The starting design is a 113-residue nanobody that sits with all three CDRs and one framework residue against a patch of loops, strands and helix on its target. That target is a protein labelled UDP-glucose, and the chain shown may be a single domain of it.

Target sequence: MAPVQVKKICCIGAGYVGGPTCAVIALKCPDIQVTIVDLNQARVDAWNSPDFALPIYEPGLVDVVKEARGRNLFFSTDVDKGIQEADLIFVSVNTPTKKSGVGAGLLLT

Starting nanobody: QVQLQESGGGLVQPGGSLRLSCAASGTTVSRNSMGWYRQAPGKERELVASILSSGNTNYAESVEGRFTISRDNVKNTLYLQMNSLKPEDTAMYYCRDFRHDSWGQGTQVTVSS

Predicted starting complex, target first:
Amino acid sequence: MAPVQVKKICCIGAGYVGGPTCAVIALKCPDIQVTIVDLNQARVDAWNSPDFALPIYEPGLVDVVKEARGRNLFFSTDVDKGIQEADLIFVSVNTPTKKSGVGAGLLLT
Amino acid sequence: QVQLQESGGGLVQPGGSLRLSCAASGTTVSRNSMGWYRQAPGKERELVASILSSGNTNYAESVEGRFTISRDNVKNTLYLQMNSLKPEDTAMYYCRDFRHDSWGQGTQVTVSS
Repeated sequence: MAPVQVKKICCIGAGYVGGPTCAVIALKCPDIQVTIVDLNQARVDAWNSPDFALPIYEPGLVDVVKEARGRNLFFSTDVDKGIQEADLIFVSVNTPTKKSGVGAGLLLT
Repeated sequence: QVQLQESGGGLVQPGGSLRLSCAASGTTVSRNSMGWYRQAPGKERELVASILSSGNTNYAESVEGRFTISRDNVKNTLYLQMNSLKPEDTAMYYCRDFRHDSWGQGTQVTVSS
């Protein structure tokens, strides 16, 4: 039986945890397409800014995004498409604790 | 050691087509994630298209629908088919192997009347 290969990762949440974490995954794993999805259009637009005015400051993050964005790292508001195409889903959203509170979680599809 | 050699550039009229080739040695194109970049005079080098080892392809918005990245595993060669060429596509075009961070020396594409 051939081993299962992860070709596409969808990261749900482009906040201060999901954004940098999944961007580094894309940098380190150039063979995997990483799509970070978030419903917040303004946040996605900032991650996609041509002048790298990222919504989050972290040392070295601009260099990560410069290398990986467009190559194998993408930011989108199309959450449904990201999930449908993914082999592996990273969940990193701040959710109220009542219903679906998940920090950084793993969901296989 | 990975070596990449581009060819197929040249002078072409607007609306024309070219196919760029990137012959690889020291690596297997079908198992690598690779891309085409371009650099116009006075501008930064930009990613034009990528093909991941999975076969997934991605394109810069400015070329989507006009350019196609592909590879030939028998010839161990990466291709960029460029259709409907415009003067703004004029640049030096480079292929790159993402895993080894290896670059070719480039091939010039000039789109001019």

Numbering runs sequentially along each chain, with no antibody scheme. CDR2 supplies much of the interface: Leu52 rests against target Gln33 and Asn72, Ser54 against Lys7 and Asn58 against Phe74, while Ser50 hydrogen bonds to the backbone of target Arg71 and Ser53 to Asp31. From CDR1, Ser33 hydrogen bonds to target Asp31 and the Pro30 backbone. In CDR3, Arg96 and Arg99 form salt bridges with target Glu67 and Asp31 respectively, and Phe98 lies against Arg71. Framework Leu47 covers target Gly70 and Arg71.

Every structure and outcome here is computed, by predicting the complex and scoring its interface, and none is measured. Each step mutates the parent sequence, meaning the best design so far.

Step 1 makes L52W/N56E in CDR2, and predicted affinity falls sharply. In the parent, Leu52 contacts target Gln33 and Asn72, while Asn56 only grazes Lys7, Lys8 and Gln33. The variant cannot be placed reliably on the target. Tryptophan may be too bulky, but the two mutations cannot be separated here.

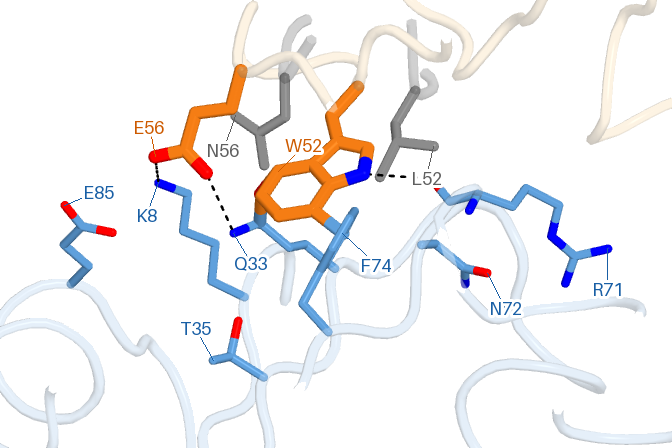
L52W/N56E near target Lys8, Gln33 and Asn72, with old side chains gray, new ones orange and target residues blue. These views use one predicted model apiece and draw its polar contacts as dashes; only those that persist from model to model count as bonds in the text.

Step 2, L52F, scores far below the parent sequence. Leucine's fit against target Gln33 and Asn72 gives way to an uncertain binding mode. A change at this position alone is therefore enough to unsettle the model, perhaps because a rigid aromatic ring cannot fit where leucine does.

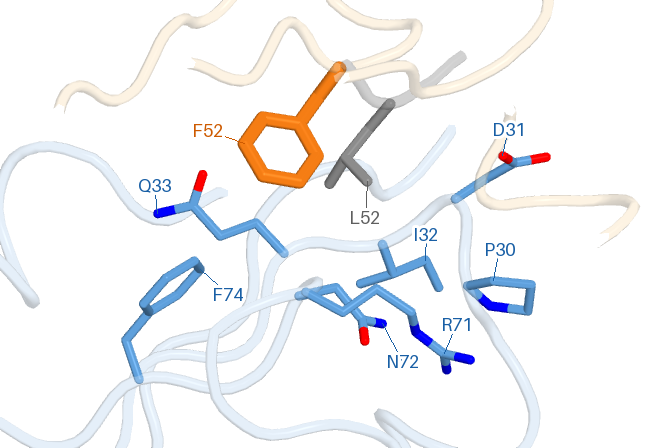
L52F among target Asp31, Gln33, Arg71 and Asn72.

Step 3 introduces S53R in CDR2, and predicted affinity rises. Serine both touches and hydrogen bonds to target Asp31; arginine keeps the contact without the hydrogen bond. A positive side chain plausibly suits this acidic neighbor, although no salt bridge appears. S53R joins the parent sequence.

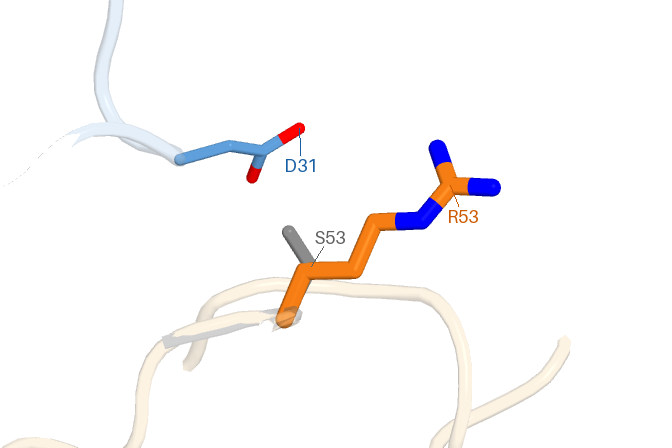
S53R beside target Asp31.

Step 4, R96G in CDR3, is predicted to be harmless but brings no gain. Glycine gives up the salt bridge to target Glu67, and also removes a positive charge lying close to target Arg71. Elsewhere, binder Arg99 gains contact with Pro30 and binder Ser50 loses its packing against Arg71. These effects may cancel, and the parent keeps Arg96.

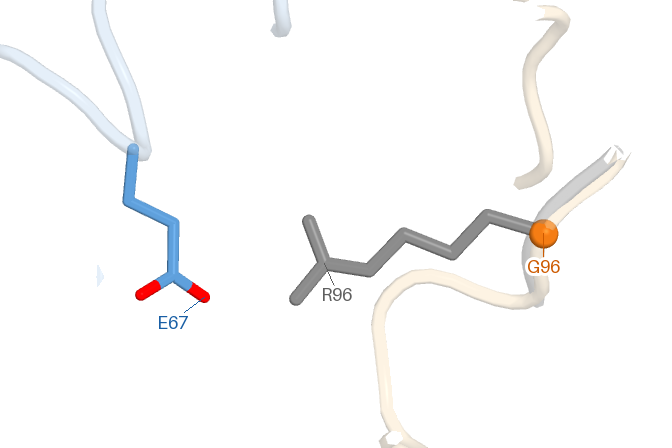
R96G beside target Glu67.

Step 5 tries N56S, which leaves predicted affinity about level. Serine, like asparagine, only brushes target Lys8 and Gln33, so trading one small polar group for another appears to change little. The mutation is not kept.

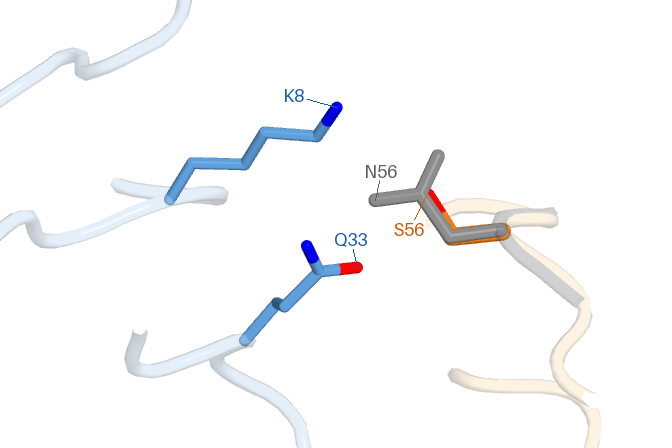
N56S near target Lys8 and Gln33.

Step 6 combines S33M/F98T, for a large predicted loss. In the parent, binder Ser33 hydrogen bonds to target Pro30 and Asp31, and Phe98 leans on Pro30 and Arg71. The variant lacks both the hydroxyl and the ring, and yields no dependable complex. Either mutation, or both, could be responsible.

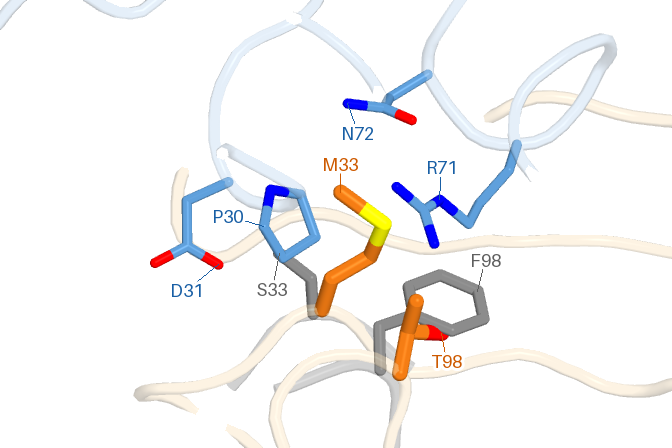
S33M/F98T laid onto the parent's pose, with target Pro30, Asp31, Arg71 and Asn72.

Step 7, N32S/D101I, scores above the parent. Neither binder position, in CDR1 and CDR3 respectively, holds a consistent contact with the target before or after. However, binder Arg99 now touches target Pro30, and Arg96 no longer sits close to the like charge of target Arg71. The benefit may come indirectly from loop positioning, and cannot be assigned to either mutation alone. Both are carried forward.

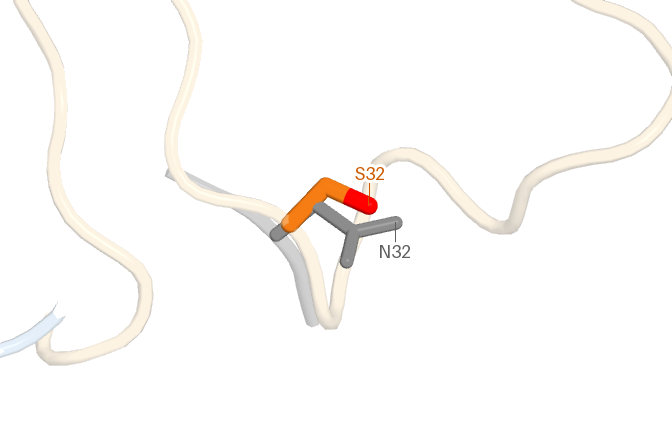
N32S, with no target residue close enough to be drawn.

With F98N in step 8, predicted affinity falls steeply. Phenylalanine spans target Pro30 and Arg71, whereas asparagine reaches only Arg71. Binder Arg99 also loses Pro30, and Ser33 exchanges its hydrogen bond to Asp31 for a backbone one. New contacts, from Ser33 to target Pro30 and from Asn58 to the Arg71 backbone, do not make up the difference. The broad nonpolar ring probably helps seat CDR3 across both target loops.

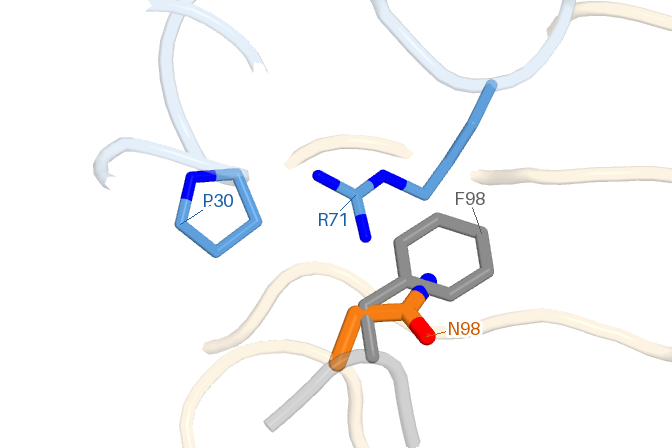
F98N with target Pro30 and Arg71.

Step 9, N56W, scores about the same as the parent and is set aside. Despite its size, tryptophan engages target Lys8 and Gln33 no more than asparagine does, and binder Ser50 loses its packing against Arg71. Bulk alone seems to offer nothing here.

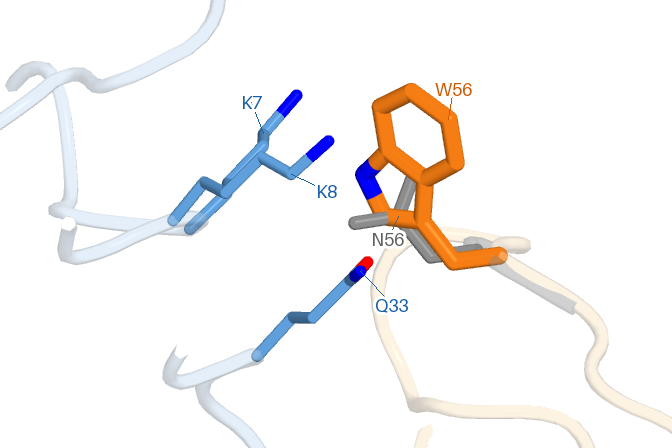
N56W near target Lys7, Lys8 and Gln33.

Step 10 makes S33R, which is predicted to be very harmful. The parent's serine hydrogen bonds to target Asp31, while the variant has no trustworthy placement. Arginine would complement the charge of Asp31, so the likelier problem is a lack of room for so long a side chain.

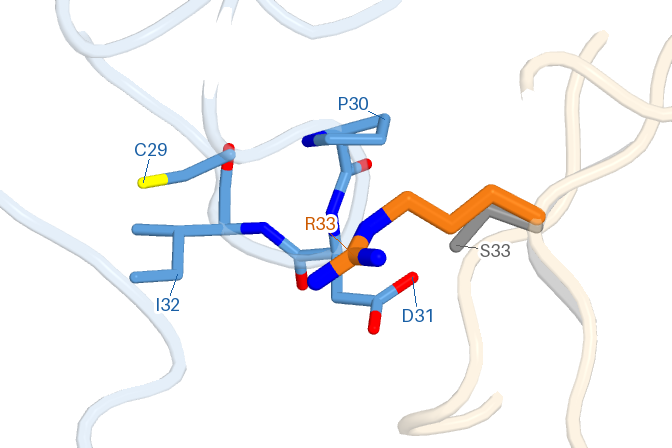
S33R laid onto the parent's pose, with target Cys29, Pro30, Asp31 and Ile32.

Step 11, S54G/R96M, scores far below the parent sequence. Binder Ser54 ordinarily touches target Lys7 and Arg96 pairs with Glu67, but this variant's docking is too uncertain to read. Since glycine is tolerated at 96, losing the salt bridge is an unlikely sole cause. A looser CDR2, a poorly fitting methionine or their combination could explain it.

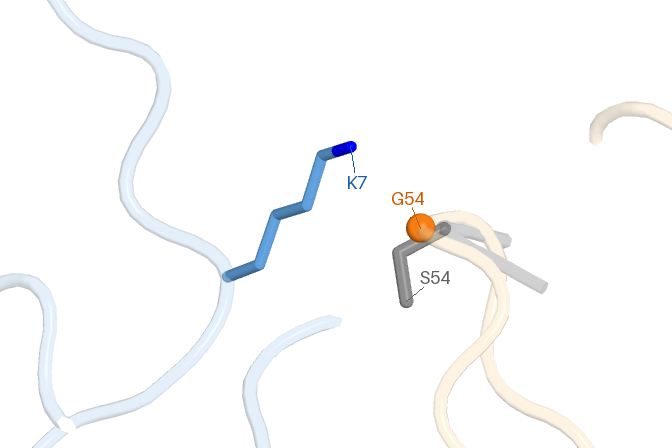
S54G beside target Lys7.

Step 12 pairs L52Q/N58M, and the predicted loss is large. The mutations replace the side chain lying on target Gln33 and Asn72 and the one lying on Phe74, and no convincing arrangement emerges. Polar glutamine may substitute poorly for leucine, but its share is not isolated.

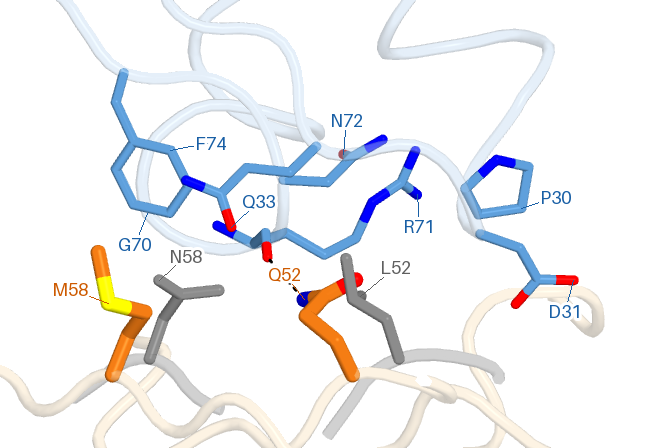
L52Q/N58M among target Gln33, Arg71, Asn72 and Phe74.

In step 13, N56D leaves predicted affinity essentially unchanged. Aspartate turns a glancing approach to target Lys8 and Gln33 into a salt bridge with Lys8. Surface charge pairs often gain little once the cost of shedding water is paid, which may apply here. The parent keeps Asn56.

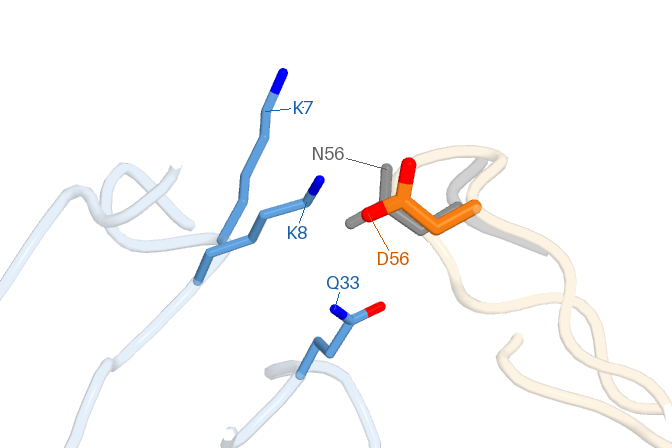
N56D near target Lys7, Lys8 and Gln33.

Step 14, L52M, is predicted to be strongly harmful. Methionine keeps leucine's contact with target Asn72 but loses Gln33, suggesting that hydrophobicity alone is not enough. Binder Ser50 also stops packing against Arg71, though that happens in harmless steps too.

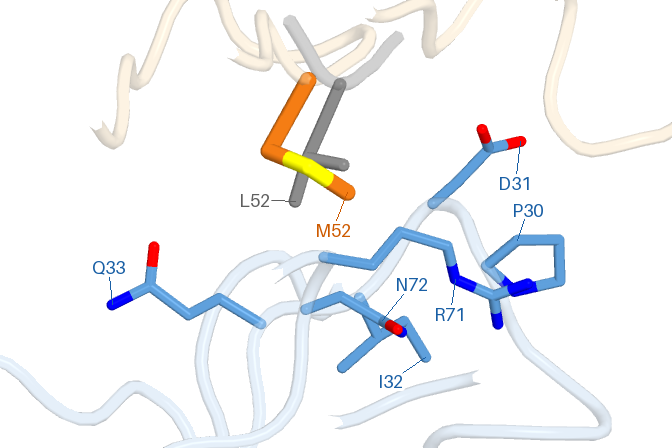
L52M with target Gln33, Arg71 and Asn72.

Step 15 tries L52I, and predicted affinity falls a long way. Isoleucine keeps target Gln33 but loses Asn72, and binder Ser50 again loses its packing against Arg71. A new salt bridge from binder Arg53 to Asp31 does not compensate. Because isoleucine differs from leucine only in branching, the shape needed to touch both target residues appears to matter.

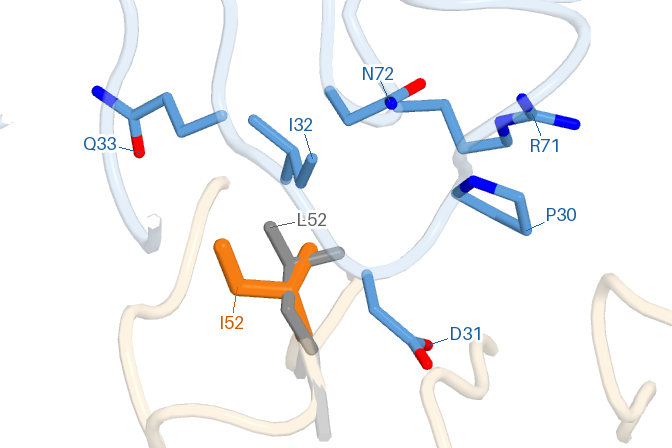
L52I with target Asp31, Gln33, Arg71 and Asn72.

Step 16, S33V, brings a large predicted loss. Valine lacks the hydroxyl that serine offers target Asp31, and the model no longer settles on a clear complex. Even this modest enlargement is not tolerated, which may reflect the missing hydrogen bond, crowding or both.

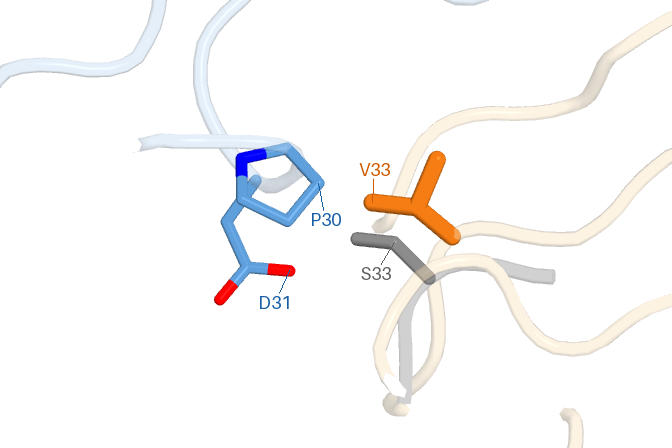
S33V beside target Pro30 and Asp31.

Step 17 makes N56L, which is predicted to be helpful. Where asparagine only skims target Lys8 and Gln33, leucine settles against both. Its branched nonpolar side chain probably matches the methylene stretches of those residues, supplying packing that serine, aspartate and tryptophan do not. N56L is kept.

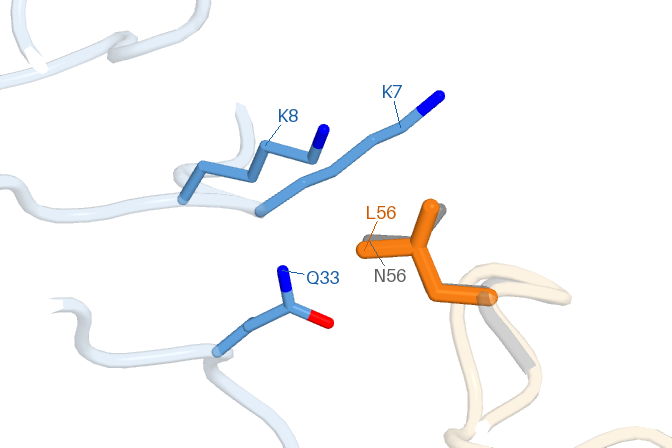
N56L near target Lys7, Lys8 and Gln33.

The best design overall carries N32S/S53R/N56L/D101I. It scores far above the starting nanobody, and its interface is predicted with confidence.

Final sequence: QVQLQESGGGLVQPGGSLRLSCAASGTTVSRSSMGWYRQAPGKERELVASILRSGLTNYAESVEGRFTISRDNVKNTLYLQMNSLKPEDTAMYYCRDFRHISWGQGTQVTVSS

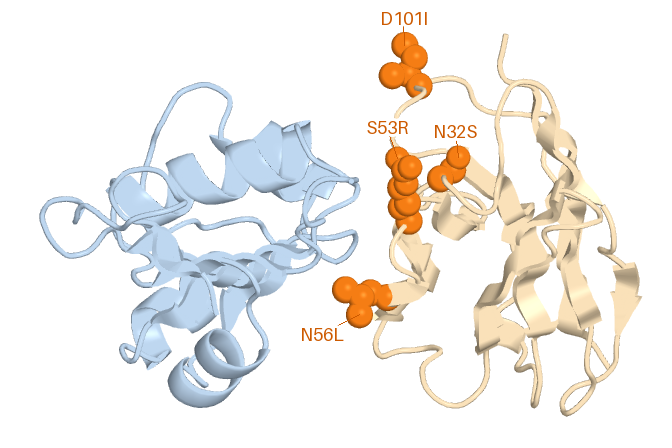
The whole final complex, with the target pale blue, the binder pale orange and side chains that differ from the start as orange spheres.

The predictions favor a binder that fits closely around the target's Pro30–Asp31 and Arg71–Asn72 loops. Three binder positions appear to carry that fit. Position 52 needs leucine, touching both target Gln33 and Asn72; position 33 needs a small hydrogen-bonding serine beside Asp31; and position 98 does much better with phenylalanine than asparagine against Arg71 and nearby Pro30. Around them, predicted gains come from arginine at 53 next to target Asp31, leucine at 56 against Lys8 and Gln33, and the N32S/D101I pair, which makes no steady contact itself.

Binder Arg96 can give up its salt bridge to Glu67 at little predicted cost, at least when replaced by glycine. Binder Leu47, Ser50, Ser54, Asn58 and Arg99 all contact the target in the final model, but none is mutated alone, so their individual importance is unknown. The predictions argue against reshaping Leu52 even conservatively, enlarging Ser33, shrinking Phe98 to a small polar residue or combining S54G with R96M. They also give no reason to expect an added salt bridge to make up for lost packing.